# Tuning a nanobody against a Pcc1-like subunit

The target is the KEOPS complex Pcc1-like subunit from Halobacteria.

Target sequence: MNRQTATVVATLTVRVPLGASGSLVDGAARVVDRTGAVARLEELTVRTVAPGLNDTTVDCRVRFEPADDASDERVRARLEDGVGVLAVEAVDSVEGDPPVVDTDPVRTG

Starting nanobody, numbered sequentially along the chain: QLQLVESGGGLVQAGGSMRLSCAASRNIGSNAMGWHRQAPGKQRELVAKIVDDSTVYADSVKGRFTISRDNTKNTVYLQMNSLKVEDTAVYYCAAQDLSGIKDYWGQGTQVTVSS

Structure prediction before any mutation:
């Protein structure tokens, strides 16, 4: 049986322009969400920041539903192509981890 | 509470065109808006989305579909050209308020492409 649900966890560095609307977290989320890798962003955590003259560099961890069922390598490439993405450190499919024990729900009674 | 209302779906011949509209019930501040679709027996997939001035398209629709947004009307549009039978699906408008990463979905509109 094919499993079609996937969640990707990635660590990456993005550039958020000084004039971006909203918080720094909002700006980083937009940079990640506009890449070709992401169908729907689920979570973003800022790890470190480095202010610059016209922007802030943000190292963050994200969790997202991928745009398709591409391999981790292709997901990385799509993130790297994103405008404002400076580096991608890690990409992992969470639901692809081996030996997930299949636990049937207890029947309701 | 934010509501999204799709319109414009229906039946069209292969090779034809169709435009979908999605109106939001209020202004969505920091937002991403777009379209997903689900064909029978398949998982829901991204079709197109717009985040600020950037657009993202699924590979299967690039060059055929165009997403646009009119912020004065809180409305996003999907222009679908050169339609194929495999484009048949329920199309859902989606919005995401990225400030709190909150998702909003429309009820869906059926698009059927006949050969």
């Amino acid at each position: 049986m094919n499993r079609q649900t996937a969640t990707v966890v990635a660590t990456l560095t993005v550039r958020v322009p000084l004039g971006a609307s909203g918080s720094l977290v909002d700006g980083a989320a937009r940079v990640v969400d506009r890449t070709g890798a992401v169908a729907r962003l689920e979570e973003l955590t800022v790890r470190t920041v480095a202010p610059g003259l016209n922007d802030t560099t943000v190292d963050c961890r994200v969790r997202f539903e991928p745009a398709d069922d591409a391999s981790d390598e292709r997901v990385r490439a799509r993130l790297e192509d994103g405008v404002g993405v400076l580096a991608v450190e890690a990409v992992d499919s969470v639901e692809g981890d081996p030996p997930v024990v299949d636990t049937d729900p207890v029947r309701t009674g | 509470q934010l509501q999204l209302v799709e319109s414009g779906g229906g039946l069209v011949q292969a090779g034809g065109s169709m435009r979908l509209s999605c109106a939001a019930s209020r202004n969505i501040g920091s937002n991403a808006m777009g379209w997903h679709r689900q064909a029978p027996g398949k998982q829901r997939e991204l079709v197109a989305k717009i985040v600020d001035d950037s657009t993202v398209y699924a590979d299967s629709v690039k060059g055929r579909f165009t997403i646009s947004r009119d912020n004065t009307k809180n409305t996003v549009y999907l222009q679908m050209n050169s339609l194929k039978v495999e484009d048949t699906a329920v199309y859902y408008c989606a919005a995401q308020d990225l400030s709190g990463i909150k998702d909003y979905w429309g009820q869906g509109t059926q698009v059927t492409v006949s050969s």

Every structure here is a computer model, and every effect on binding is predicted from those models rather than measured.

## The CDR loops and the target's helix

What does changing the nanobody's L to Y at position 98 and S to H at position 99 do to binding?

Prediction: It strengthens binding. In CDR3, L98 rests against the target's helix residues A29, R30 and D33. Y98 keeps these, reaches target D26 and L41, and hydrogen-bonds to D33, while H99 only grazes the target D26 that S99 hydrogen-bonded. The broad ring and its hydroxyl plausibly explain the gain, though the two changes are not tested apart. Both enter the template, the best design so far, on which each new candidate is built.

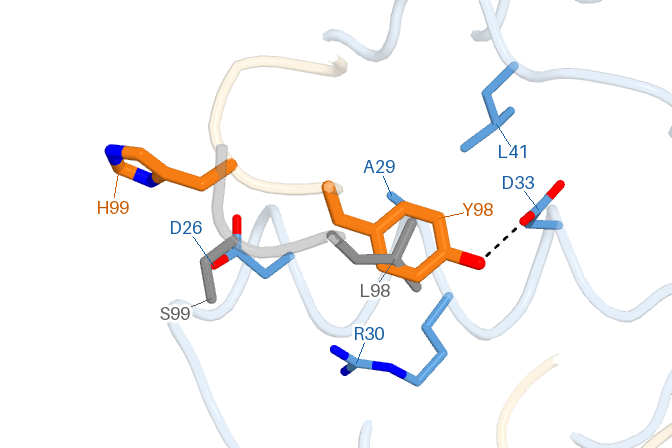
L to Y at 98 and S to H at 99 beside target D26, A29, R30, D33 and L41, with old side chains gray, new ones orange and target residues blue. Dashes in these pictures mark polar contacts in a single prediction; the discussion ignores those that don't recur across predictions.

Is V to E at position 51, with I to N at position 101, affinity-enhancing, affinity-reducing or neutral?

Prediction: Strongly affinity-reducing. The template's V51, in CDR2, lies against target D33 and R34, and its I101, in CDR3, covers the target strand from L41 to E43. This candidate finds no reliable placement. Both changes make a hydrophobic contact residue polar, and either could be responsible.

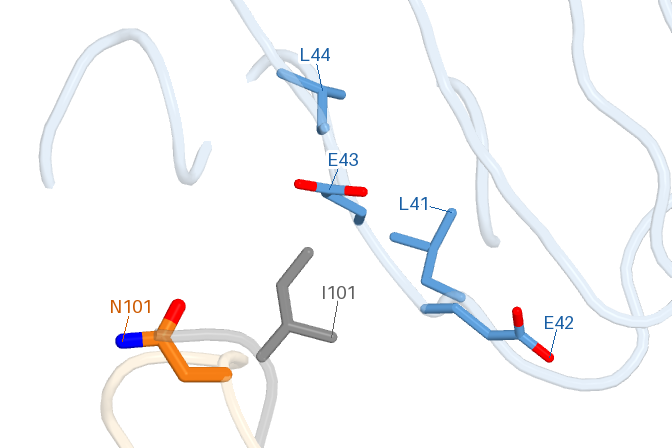
I to N at 101, overlaid on the template's pose near target L41, E42, E43 and L44.

Would one expect Q to G at position 96 to bind less well than the template?

Prediction: Yes, weaker binding is expected. Q96 in CDR3 touches target L41 and hydrogen-bonds to its backbone. Glycine has no side chain to do either and makes no lasting contact. The binder's L46 also loses touch with target A67.

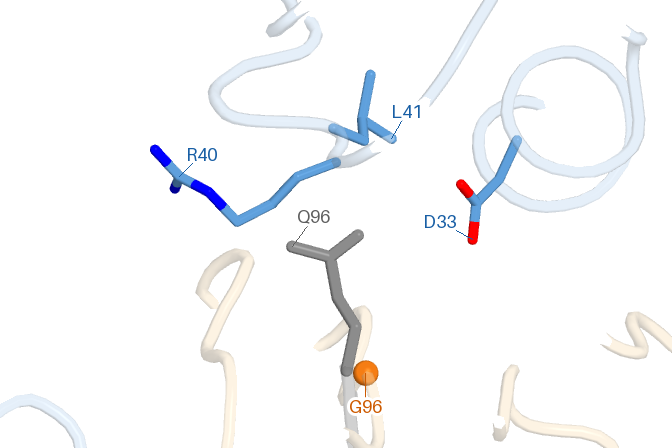
Q to G at 96, with target D33, R40 and L41.

Is V to L at position 51 an improvement or a regression?

Prediction: A regression. Leucine keeps valine's contacts with target D33 and R34 and adds R30, which also gains a backbone hydrogen bond involving binder S30. Farther off, binder Q43 stops resting against target Q4, and binder D59 loses its salt bridge to target R78. The longer side chain may seat the nanobody less comfortably overall.

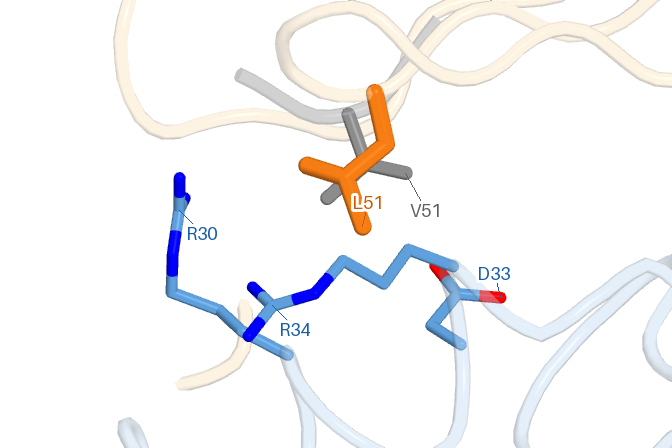
V to L at 51, with target R30, D33 and R34.

Is V to W at position 51, together with Y to W at position 98, an upgrade or a downgrade?

Prediction: A downgrade. W51 leaves target D33 to lie along R34, T35 and G36, bonding to the R34 backbone. W98 retains the hydrogen bond to target D33 but lacks tyrosine's reach to D26 and L41. Binder Q96 gains contact with target R40, while binder K49 no longer presses against target D33 and the binder's D59 salt bridge goes. Two bulky rings may fit this helix poorly, but their effects cannot be separated.

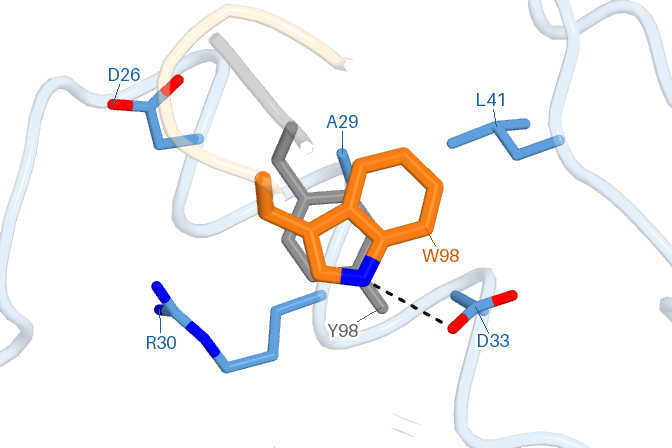
Y to W at 98, with target D26, A29, R30, D33 and L41.

## CDR2 and the end of the helix

What happens to binding with K to I at position 49 and V to L at position 51?

Prediction: It weakens sharply. K49 in CDR2 forms a salt bridge with target D33 and hydrogen-bonds to the backbone of D33 and V38. Isoleucine can supply none of these bonds, and no convincing complex emerges. Losing the lysine probably matters, although L51 is already unfavorable alone.

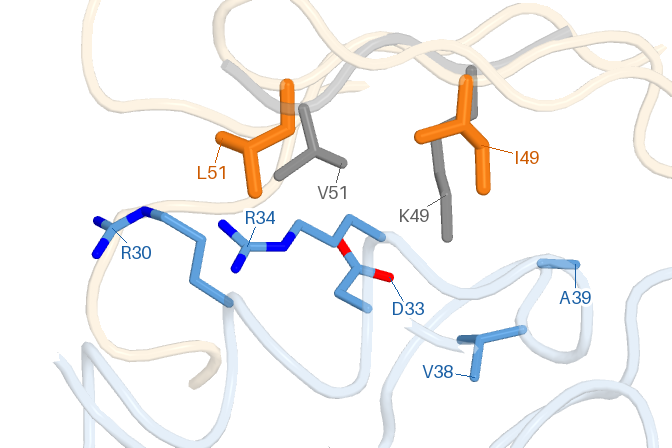
K to I at 49 and V to L at 51, overlaid on the template's pose near target R30, D33, R34, V38 and A39.

How does V to H at position 56 classify: affinity-enhancing, affinity-reducing or neutral?

Prediction: Affinity-enhancing. V56 in CDR2 simply touches target G36, in the loop after the helix. Histidine keeps that contact and hydrogen-bonds to the backbone of target R34 and G36. Helix ends often leave backbone groups free to bond, which may be why a polar ring suits this spot.

Meanwhile, binder K49 moves a backbone bond from target D33 to A39 and sits less closely against D33. Binder Q96 picks up target R40, and binder D59 loses its salt bridge to target R78, so that bridge appears dispensable. H56 joins the template.

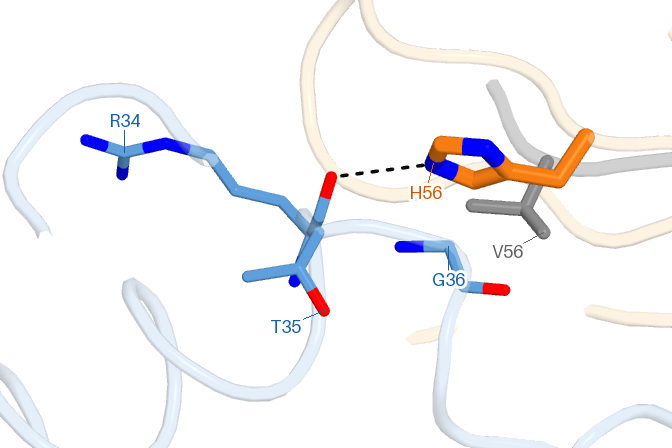
V to H at 56, with target R34, T35 and G36.

Should we anticipate weaker binding from K to W at position 49?

Prediction: Yes, far weaker. The template's lysine pairs with target D33 and bonds to the backbone of V38 and A39. With tryptophan, the nanobody has no dependable docked position, presumably because a large neutral ring cannot replace a charged tip among these polar partners.

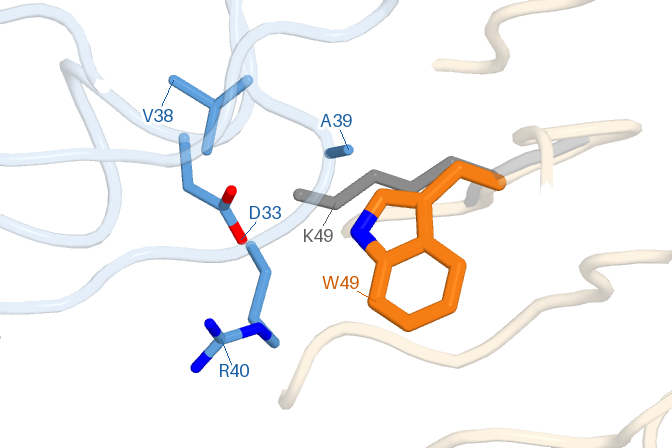
K to W at 49, overlaid on the template's pose near target D33, V38, A39 and R40.

## Around the target's D26 and D33

Does H to D at position 99 count as an improvement or a regression?

Prediction: A large regression. H99 only brushes target D26, yet with aspartate the complex cannot be modelled with confidence. Serine and histidine are both accommodated here, so repulsion between two negative charges is a reasonable inference. Even a residue with little contact can be constrained by its neighbors.

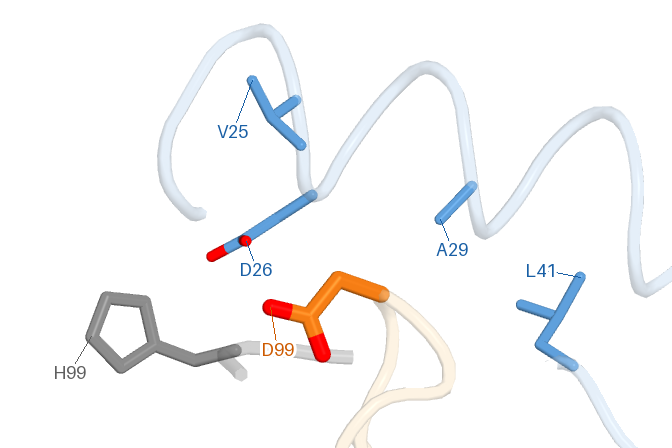
H to D at 99, overlaid on the template's pose near target V25, D26, A29 and L41.

Is K to I at position 49, on its own, an upgrade or a downgrade?

Prediction: A steep downgrade. The change removes the amino group that binds target D33 and the nearby backbone, and no clear binding mode remains. Isoleucine is much smaller than tryptophan, which suggests that the missing charge and hydrogen bonds matter more than bulk.

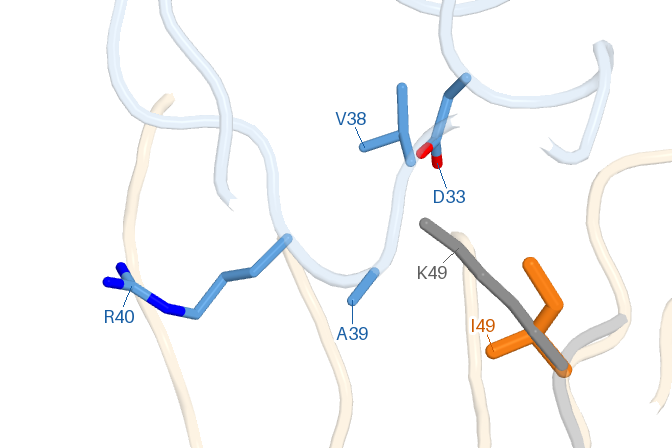
K to I at 49, overlaid on the template's pose near target D33, V38, A39 and R40.

What do Q to L at position 96 and Y to L at position 98 do to binding?

Prediction: They weaken it greatly. Leucine can reproduce neither Q96's hydrogen bond to the target L41 backbone nor Y98's to target D33, and the candidate's placement is uncertain. The starting design docks with L98, so the damage may come from position 96 or from losing both bonds together.

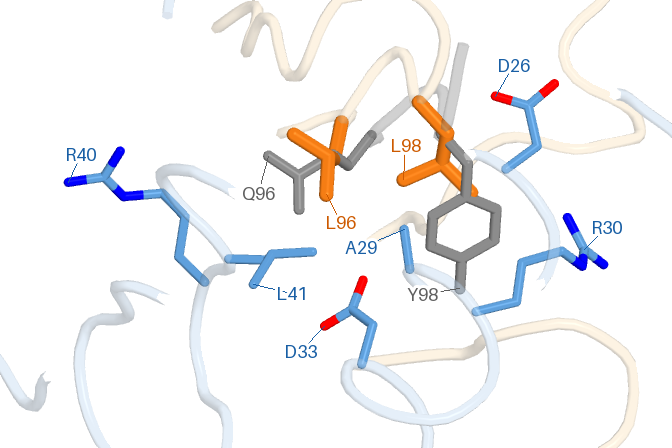
Q to L at 96 and Y to L at 98, with target D26, A29, R30, D33, R40 and L41.

## Across the strand and the helix

Would you class I to W at position 101 as affinity-enhancing, affinity-reducing or neutral?

Prediction: Strongly affinity-reducing. Tryptophan keeps isoleucine's contacts with target L41, E42 and E43 and adds A29 and L44. Elsewhere, binder V51 and S54 gain helix contacts, but binder H56 loses its bond to target R34, binder L46 leaves target A67, and binder K49 switches a backbone bond from target A39 to D33. The ring may wedge between strand and helix at the expense of the wider fit.

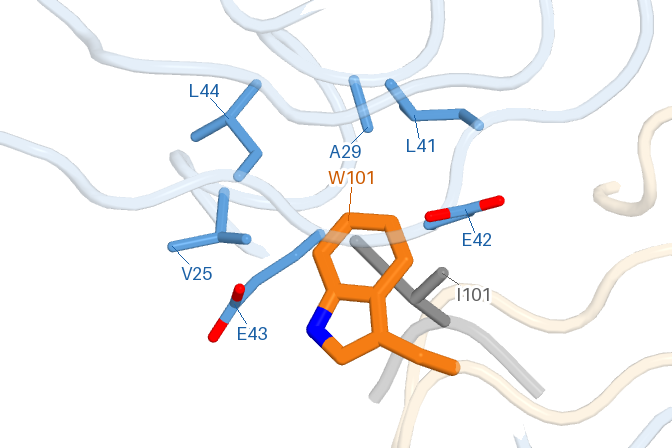
I to W at 101, with target V25, A29 and L41 through L44.

Would one expect Y to V at position 98 to bind less well than the template?

Prediction: Yes, much less well. Y98 spans the target from D26 to D33, hydrogen-bonds to the latter and touches L41. The valine candidate yields no trustworthy arrangement, probably because a short, nonpolar side chain offers neither the reach nor the bond.

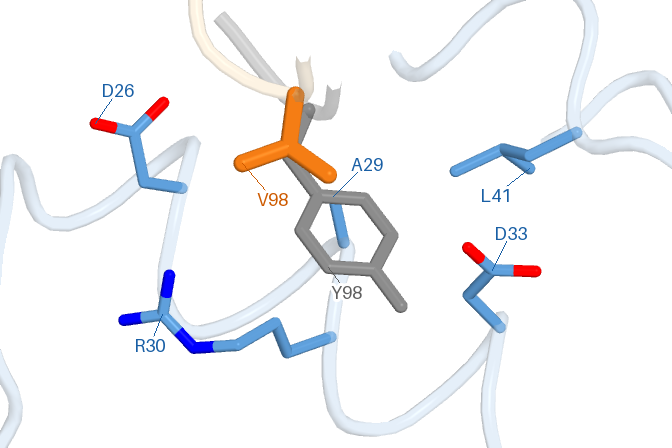
Y to V at 98, with target D26, A29, R30, D33 and L41.

With H56 now in the template, is V to L at position 51 an improvement or a regression?

Prediction: A large regression. Leucine touches target D33 and R34 just as valine does, but the nanobody shifts. Binder H56 loses its bond to the target R34 backbone, and binder K49 trades its bond to target A39 for one to the D33 backbone. Disturbing H56 could explain why the same change costs more here than before.

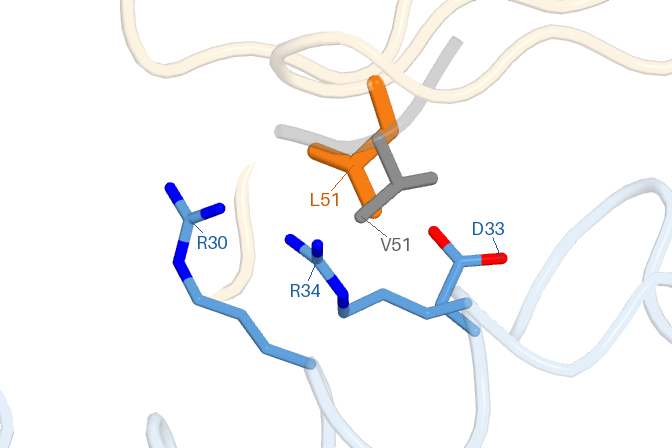
V to L at 51, with target R30, D33 and R34.

Is D to N at position 52, with I to G at position 101, an upgrade or a downgrade?

Prediction: A major downgrade. Asparagine removes the charge behind the salt bridge from CDR2's D52 to target R30, and glycine removes the side chain covering the target strand. The models settle on no reliable complex, and neither change can be singled out.

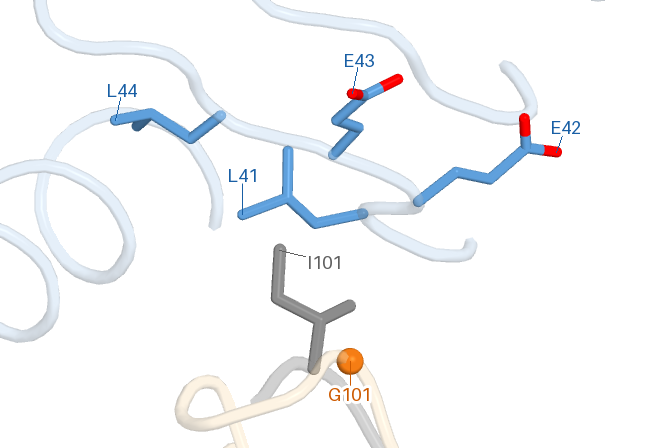
I to G at 101, with target L41, E42, E43 and L44.

## The target's R40 and the stretch before it

What does D to Y at position 103 do to binding?

Prediction: It strengthens binding. D103 in CDR3 touches target R40 and forms a salt bridge with it, while tyrosine keeps only the contact. Binder D52 also loses its bridge to target R30, binder Q96 leaves target R40, and binder K49 moves a backbone bond from target A39 to D33. These contacts do not explain the gain, although aromatic rings often lie favorably against arginine. Y103 joins the template.

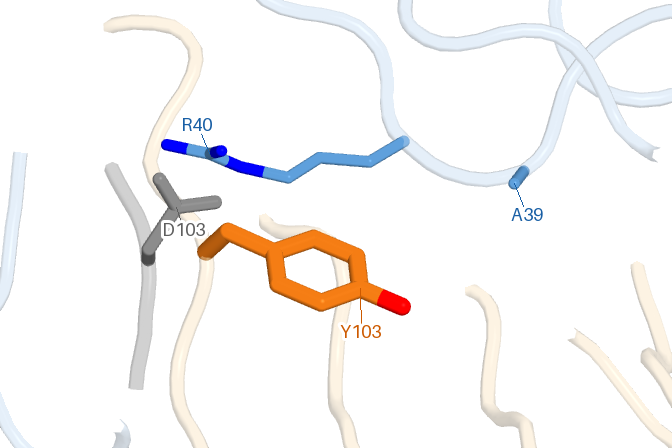
D to Y at 103, with target A39 and R40.

Is K to S at position 49 affinity-enhancing, affinity-reducing or neutral?

Prediction: Strongly affinity-reducing. K49 holds target D33 by a salt bridge and the D33 and V38 backbone by hydrogen bonds. With serine, no credible docking is found. Serine can hydrogen-bond but is short and uncharged, so polarity alone seems insufficient.

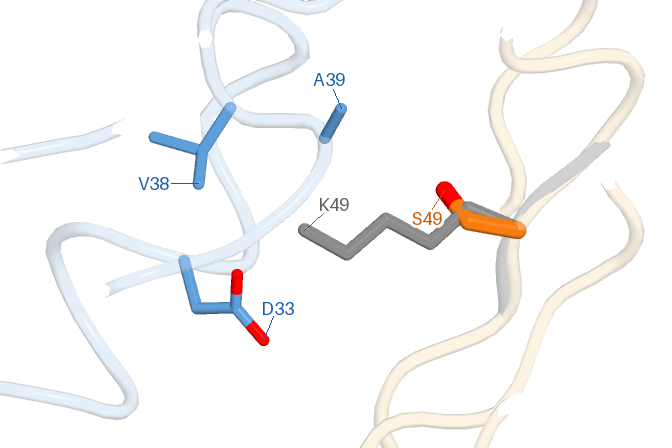
K to S at 49, overlaid on the template's pose near target D33, V38 and A39.

## The whole interface

The best design carries four changes: V to H at position 56, L to Y at 98, S to H at 99 and D to Y at 103. It is predicted to bind far better than the starting nanobody, and its interface is modelled with confidence.

Final sequence: QLQLVESGGGLVQAGGSMRLSCAASRNIGSNAMGWHRQAPGKQRELVAKIVDDSTHYADSVKGRFTISRDNTKNTVYLQMNSLKVEDTAVYYCAAQDYHGIKYYWGQGTQVTVSS

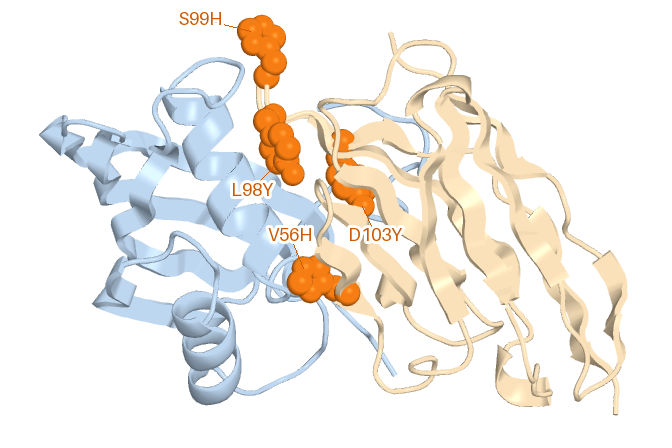
The final complex, with the target pale blue, the binder pale orange and the side chains that differ from the start as orange spheres.

So what does this target want? The predictions favor a binder that surrounds target D33 and hydrogen-bonds to the backbone nearby. In CDR2, that means a long, positive lysine at 49, a compact valine at 51 and a hydrogen-bonding histidine at 56. In CDR3, they favor glutamine at 96 for the target L41 backbone, tyrosine at 98 along the helix, a medium-sized hydrophobic isoleucine at 101 on the strand, and tyrosine at 103 against target R40. The binder's S30 and framework residues Q43, R44, L46 and W105 also make contacts, but no candidate varies them.

The predictions argue against replacing the binder's K49, enlarging 51, stripping the side chain from 96, shrinking 98, placing tryptophan at 101 or putting a negative charge at 99 beside target D26. They tend to favor side chains that fit while preserving their neighbors' hydrogen bonds to the target over those that merely touch more of it.